A nanobody against a Parvularculaceae transcriptional repressor

This site on a transcriptional repressor from a Parvularculaceae bacterium poses a mixed chemical problem. Small apolar side chains lie beside charged ones on a helix, while nearby loops present methionine, proline, arginine, aspartate and polar backbone. A binder has to cover the greasy parts without leaving buried polar groups unpaired.

The target sequence is: MSSESKRVLEAAGVQPTRIRLALAEYLFDGVNKHVTVQQAFDILRGKRLQPSLASLYNTLNEFCRAGLIRKVSLDGGAAWFDTNMAPHYHLYHEDEGRLEDIDTDALKITGRPQLPKGATVRTIDVIIRVASR

The starting nanobody is: QVQLQESGGGLVQAGDSLRLSCTTSGSSSLFLLAGWFRQAPGEEREFGASITVVGNTDYADSVKGRFTISRDNAKNTVYLQMNSLKAEDTAVYYCAAGRRSYWPLGGDFDYWGQGTQVTVSS

Predicted structure:
Amino acid sequence: MSSESKRVLEAAGVQPTRIRLALAEYLFDGVNKHVTVQQAFDILRGKRLQPSLASLYNTLNEFCRAGLIRKVSLDGGAAWFDTNMAPHYHLYHEDEGRLEDIDTDALKITGRPQLPKGATVRTIDVIIRVASR
Amino acid sequence: QVQLQESGGGLVQAGDSLRLSCTTSGSSSLFLLAGWFRQAPGEEREFGASITVVGNTDYADSVKGRFTISRDNAKNTVYLQMNSLKAEDTAVYYCAAGRRSYWPLGGDFDYWGQGTQVTVSS
Repeated sequence: MSSESKRVLEAAGVQPTRIRLALAEYLFDGVNKHVTVQQAFDILRGKRLQPSLASLYNTLNEFCRAGLIRKVSLDGGAAWFDTNMAPHYHLYHEDEGRLEDIDTDALKITGRPQLPKGATVRTIDVIIRVASR
Repeated sequence: QVQLQESGGGLVQAGDSLRLSCTTSGSSSLFLLAGWFRQAPGEEREFGASITVVGNTDYADSVKGRFTISRDNAKNTVYLQMNSLKAEDTAVYYCAAGRRSYWPLGGDFDYWGQGTQVTVSS
């Protein structure tokens, strides 16, 4: 596991410090997950590692820039980090404050806007917000 | 110098399985993104499957459920397990790799192998 985490970080051009290795071991354990900075902090504290929240947030952003995880932006909430880099969409359960992956096959998107000349689509991102009202 | 070498192609009957391998050689040869593409005669090269260094996968609809991409990072090797092969799967299969991973996957593949022929007869 630690040898694999080191390979992952090195492939991404990220120096494999103790904090980054521990975070990678948690994030890339074979189960896709969504994490906030606080959740990552609590996991590292259970491993007897206590970086500041700011340092941890910067580390998670570095993983995003390296292409290992992505940030999911939601209005009015903490930043979410998503380990699933495969194509997918999200269901956000507002009452629970929980993200759920949904397969892109669960939605059919039709119609495309006319793009500026020379532009290509990089991504289509969909977040479906649900609440029990 | 980075080189990608495919192996495992050949002639099989419809319904058979085949496993392709792609080994990357050269320094710093573990890539964030690896994939398999294919090109039938007279057609454009098409995406088949991709996998990130951490195991996230994507598949073209035409192969979903039949093909499985995997990788062994310790060996710098990427595999394509092809089950339930059909005549329309006949193509040259290309391994590809990229140093960047974008969301969604399937972005920039900078390195390509020379391809391996897969032929599926009825």

Both chains are numbered sequentially, without an antibody numbering scheme. All structures and outcomes here come from a predictive model rather than measurement, and real binding may differ.

Initially, the nanobody's CDR1 rests on the target helix around Ala11 and Ala12. CDR2 spans target Val8, Phe28 and the loop around Met85, and CDR3 reaches from that loop to target Arg122 and Thr123. Each variant makes one substitution in the working design, the best nanobody so far.

Aspartate in place of Leu105, in CDR3, is predicted to impair binding. Leucine lies against target Met85 and Ala86, whereas aspartate finds no lasting partner, and binder Trp103 loses its hydrogen bond to the Ala86 backbone. A carboxylate probably suits this apolar spot poorly.

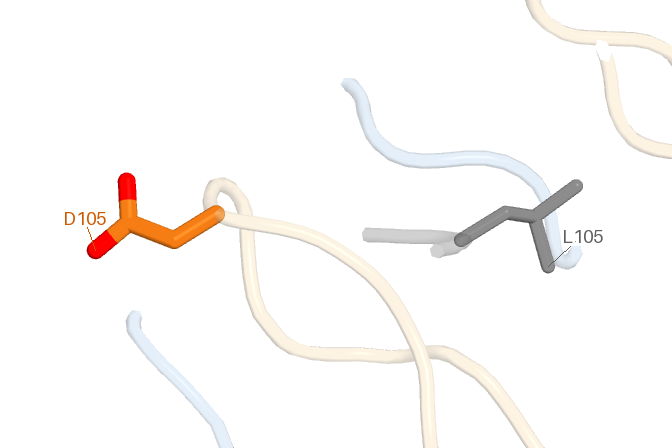
Aspartate in place of Leu105, with the old binder laid onto the new pose; close-ups show the old side chain in gray, the new in orange and any target residues in blue. Each close-up shows one of several predicted models, with close polar atoms joined by dashes; the text counts only contacts that most of the models share.

Serine in place of Thr57, in CDR2, ranks higher and joins the working design. Threonine grazes target Ala86 and Pro87, and serine, one methyl group smaller, grazes only Ala86. These contacts do not explain the gain.

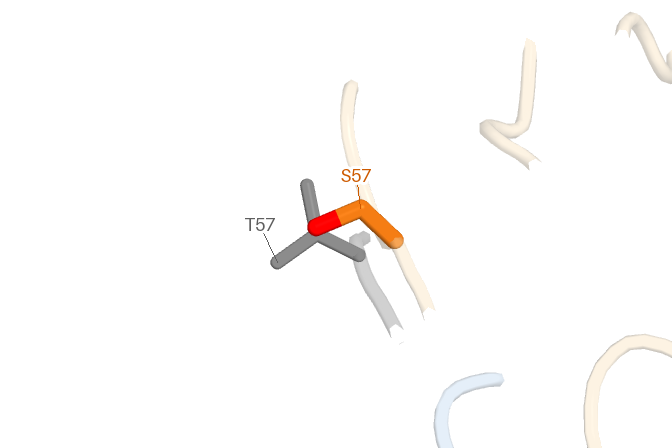
Serine in place of Thr57.

Valine in place of Pro104, in CDR3, is expected to hurt badly. The side chain trades target Pro87 for Arg122, and neighbouring binder Trp103 loses its hold on target Met85 and the Ala86 backbone. Proline's ring restricts the main chain and may set the loop's shape.

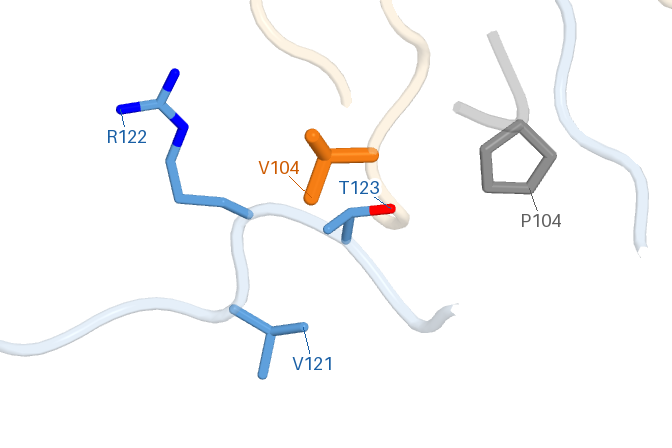
Valine in place of Pro104 near target Val121, Arg122 and Thr123, with the old binder laid onto the new pose.

Tyrosine in place of Trp103, also in CDR3, is predicted to improve binding and is carried forward. Both rings contact target Arg70 and Met85. Tyrosine gives up target Thr123, Asp125 and the bond to Ala86, but it meets Pro87, hydrogen bonds to the His88 backbone and uses its own backbone to bond with Arg122. Binder Asn73 gains a backbone bond to target Arg7, while binder Tyr102 and Leu105 lose packing. Better placed polar groups plausibly outweigh the smaller ring.

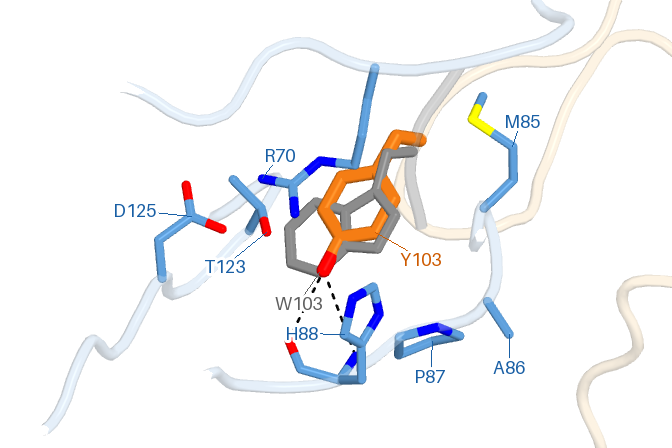
Tyrosine in place of Trp103, among target Arg70, Met85, Ala86, Pro87, His88, Thr123 and Asp125.

With isoleucine in place of Ser57, the design ranks far lower. Either residue only brushes target Ala86, but the backbone bonds from binder Asn73 and Tyr103 to target Arg7 and Arg122 disappear. Since serine also outranks threonine, branched bulk here may disturb how the nanobody sits.

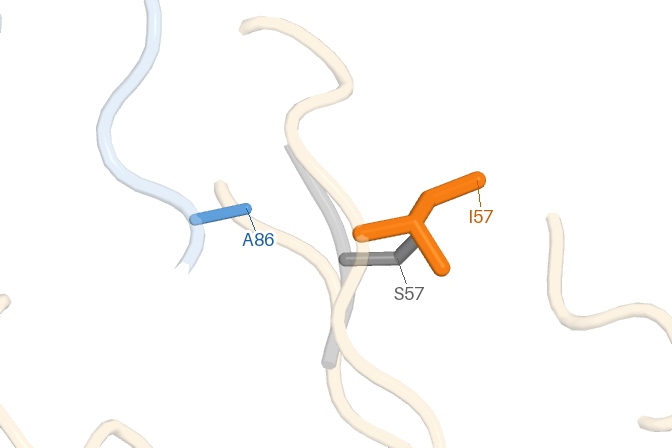
Isoleucine in place of Ser57, beside target Ala86.

Serine in place of Asn56, in CDR2, is inferior by the score. Asparagine lies against target Asn84 and Met85 and hydrogen bonds to Asn32 and the Met85 backbone. Serine keeps the Met85 contacts and adds a bond to the target's Thr83 backbone, but seems too short to reach Asn32 or cover Asn84.

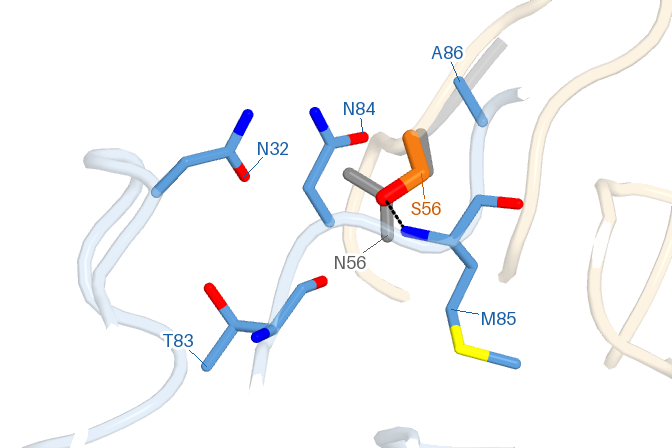
Serine in place of Asn56, with target Asn32 and Thr83 through Ala86.

Leucine in place of Arg99, in CDR3, is predicted to impair binding severely. Arginine only skims target Ala11, and leucine makes no persistent contact. Binder Asn73 and Tyr103 again lose their backbone bonds, so the effect may be indirect, perhaps through loop shape.

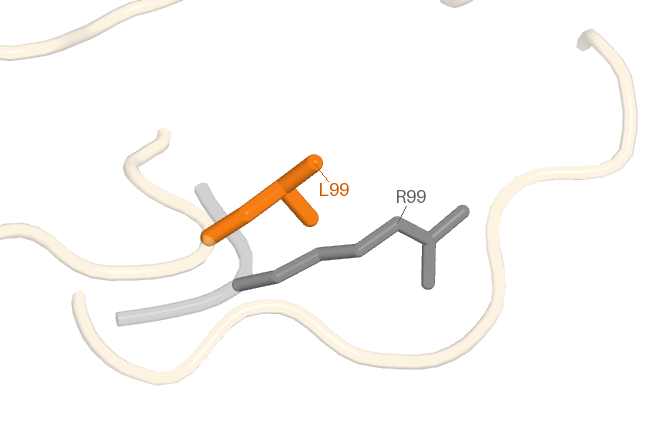
Leucine in place of Arg99.

Histidine in place of Tyr103 ranks far lower. None of tyrosine's contacts persists, binder Pro104 leaves target Pro87, and a main-chain hydrogen bond between binder Leu105 and target Met85 breaks. The shorter, more polar ring apparently cannot anchor this stretch of CDR3.

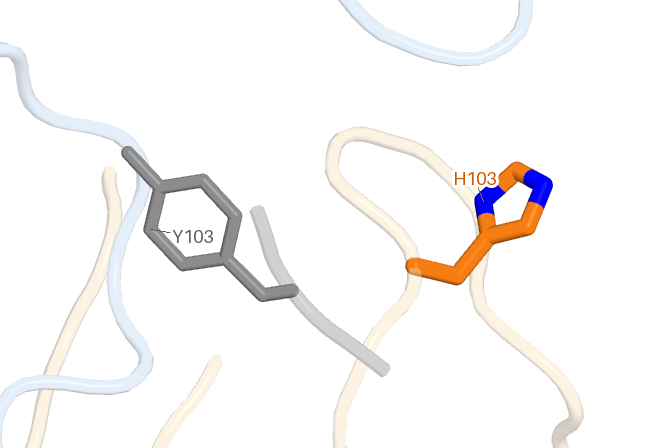
Histidine in place of Tyr103, with the old binder laid onto the new pose.

Aspartate in place of Ser101, in CDR3, is expected to hurt greatly. Serine sits at the fringe of target Gly67. The variant cannot be placed reliably on the target, so a penalty for burying charge is only a guess.

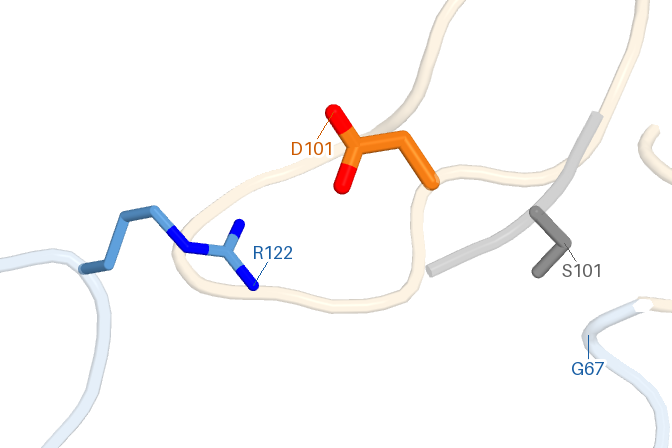
Aspartate in place of Ser101, laid onto the earlier design's pose near target Gly67 and Arg122.

Asparagine in place of Asp58, in CDR2, ranks lower. Both residues rest on target Pro87, so the local contact offers no explanation. Farther away, some packing is gained, but binder Leu32 leaves target Ala12 and binder Asn73 loses its bond to target Arg7.

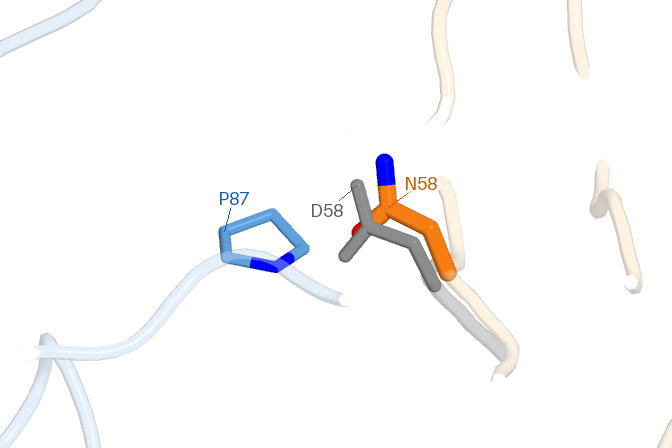
Asparagine in place of Asp58, beside target Pro87.

Tyrosine in place of Ser101 is far inferior by the score. Unlike serine, it covers target Gly67 and Met85 and bonds to the Gly67 backbone, but binder Tyr103 comes off target Pro87. The added ring may win its contacts at the expense of a more valuable one.

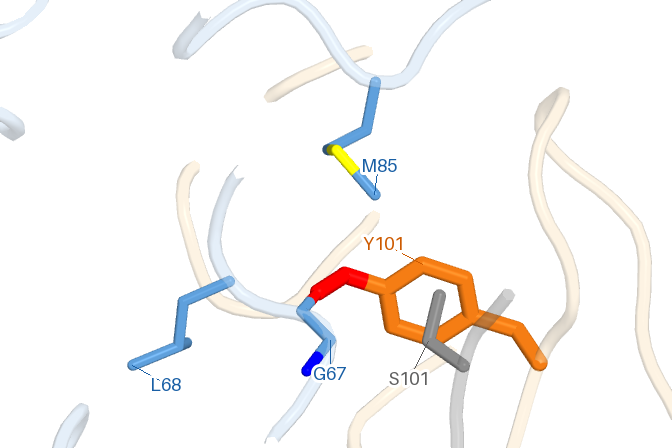
Tyrosine in place of Ser101, with target Gly67, Leu68 and Met85.

Leucine in place of Asn56 is predicted to impair binding sharply. Similar in size, it still lies against target Asn84 and Met85, but cannot hydrogen bond to Asn32 or the Met85 backbone. Serine retains some bonding and costs less, which suggests that polar pairing matters here.

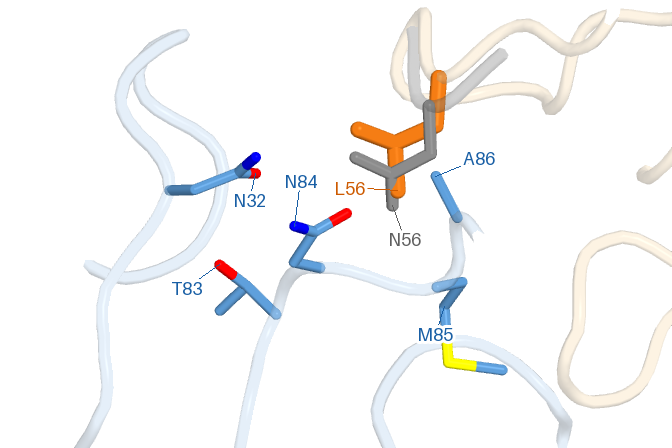
Leucine in place of Asn56, with target Asn32 and Thr83 through Ala86.

Methionine in place of Val54, in CDR2, ranks about level, and valine stays. Methionine preserves the contacts with target Val8 and Phe28 and extends to Leu68. The cost of ordering a flexible chain may cancel the extra burial.

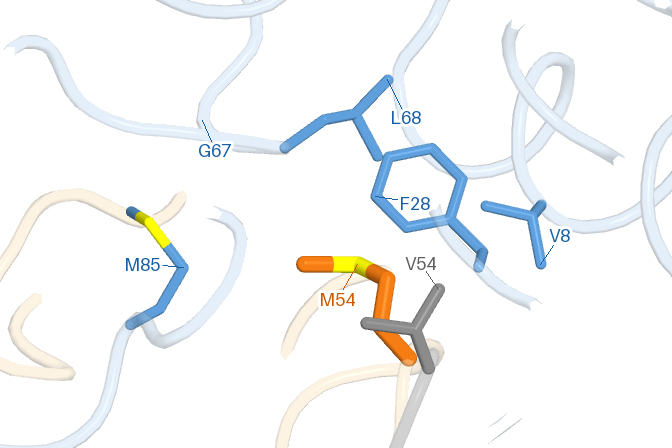
Methionine in place of Val54, among target Val8, Phe28, Gly67, Leu68 and Met85.

Alanine in place of Val54 is expected to hurt a great deal. It still touches target Phe28 but no longer reaches Val8. This hydrophobic patch seems to need at least valine's bulk, with little reward for more.

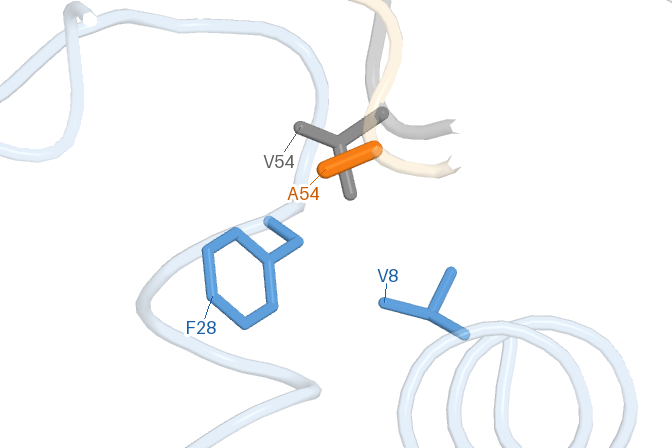
Alanine in place of Val54, with target Val8 and Phe28.

With phenylalanine in place of Leu32, in CDR1, the design ranks lower. The ring keeps leucine's contact with target Ala12 and adds Gly67 and Leu68. Binder Tyr103 gains a hydrogen bond to target Arg70 but loses Pro87, so the extra bulk may unsettle CDR3.

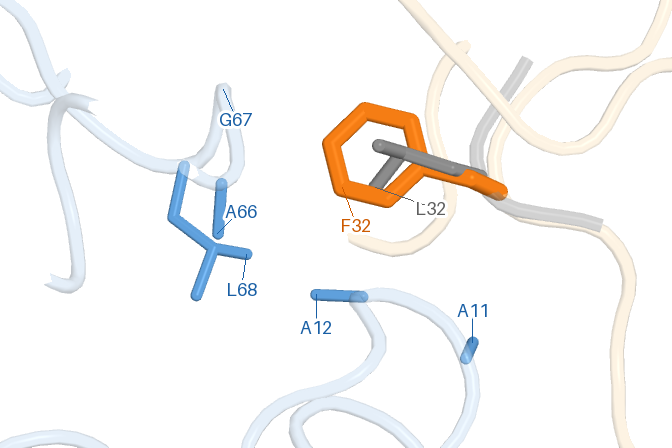
Phenylalanine in place of Leu32, near target Ala11, Ala12, Ala66, Gly67 and Leu68.

Serine in place of Tyr103 is greatly inferior by the score. It holds no stable contact, the nanobody shifts, and binder Pro104 and Leu105 lose the same partners as with histidine. A hydroxyl is apparently insufficient without the ring that carries it to the target.

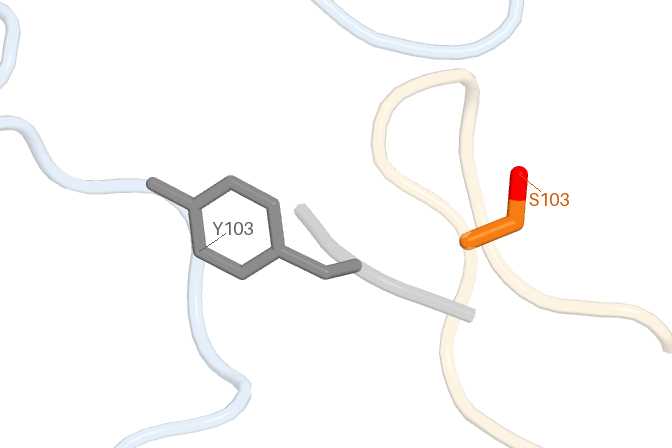
Serine in place of Tyr103, with the old binder laid onto the new pose.

Arginine in place of Leu32 is predicted to impair binding heavily. It stays against target Ala12 and adds hydrogen bonds to the Ala12 and Ala66 backbones. However, binder Leu30 and Asn73 lose target Arg7, and binder Val54 loses target Val8. Accommodating a long, charged chain probably spoils the fit along the helix.

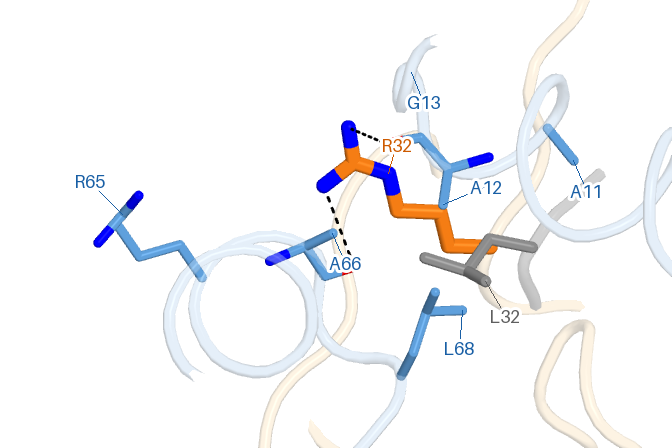
Arginine in place of Leu32, near target Ala11, Ala12, Gly13, Arg65, Ala66 and Leu68.

Histidine in place of Ser101 is expected to hurt. It bonds to the backbone of target Gly67, which serine merely grazes, and reaches Met85, while binder Asn73 loses its bond to target Arg7. As with tyrosine here, local gains seem to be paid for elsewhere.

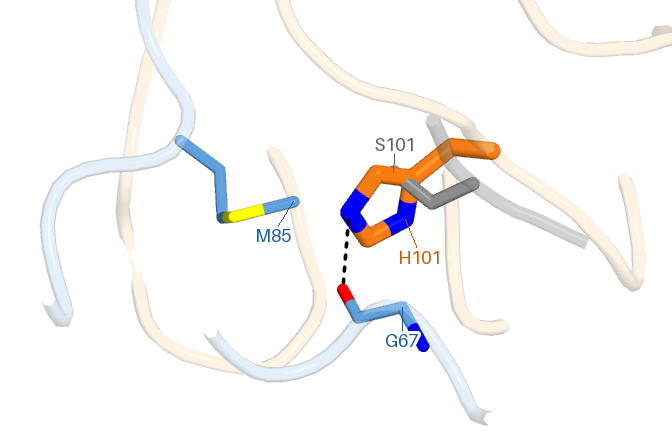
Histidine in place of Ser101, with target Gly67 and Met85.

The best design overall carries serine in place of Thr57 and tyrosine in place of Trp103. It ranks far higher than the start, and its interface is predicted with confidence.

Its sequence is: QVQLQESGGGLVQAGDSLRLSCTTSGSSSLFLLAGWFRQAPGEEREFGASITVVGNSDYADSVKGRFTISRDNAKNTVYLQMNSLKAEDTAVYYCAAGRRSYYPLGGDFDYWGQGTQVTVSS

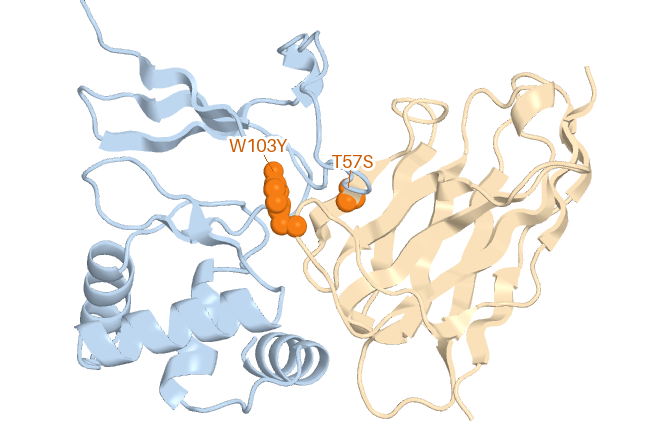
The whole final complex, with the target pale blue, the binder pale orange and the side chains that differ from the start as orange spheres.

The predictions favor a CDR3 anchored by tyrosine at binder position 103, with its ring against target Arg70, Met85 and Pro87 and its hydroxyl at the His88 backbone. Beside it, they prefer proline at 104 and leucine at 105, along with arginine at 99 despite its scant contact. In CDR2, they favor a hydrogen-bonding asparagine at 56, a small serine at 57, aspartate at 58, and an apolar residue of valine or methionine size at 54 to span target Val8 and Phe28. Binder Leu32 suits the helix at target Ala12. The framework adds modelled salt bridges from Lys64 to target Asp103 and Asp105, and hydrogen bonds from Asn73 to target Glu4 and Arg7, though no variant tests either position.

The predictions disfavor aspartate at binder positions 101 and 105, added bulk at 32, 57 and 101, an apolar residue at 56, and smaller side chains at 54 and 103. Above all, they favor preserving the fit on both the helix and the Met85 loop over adding contacts that disturb either one.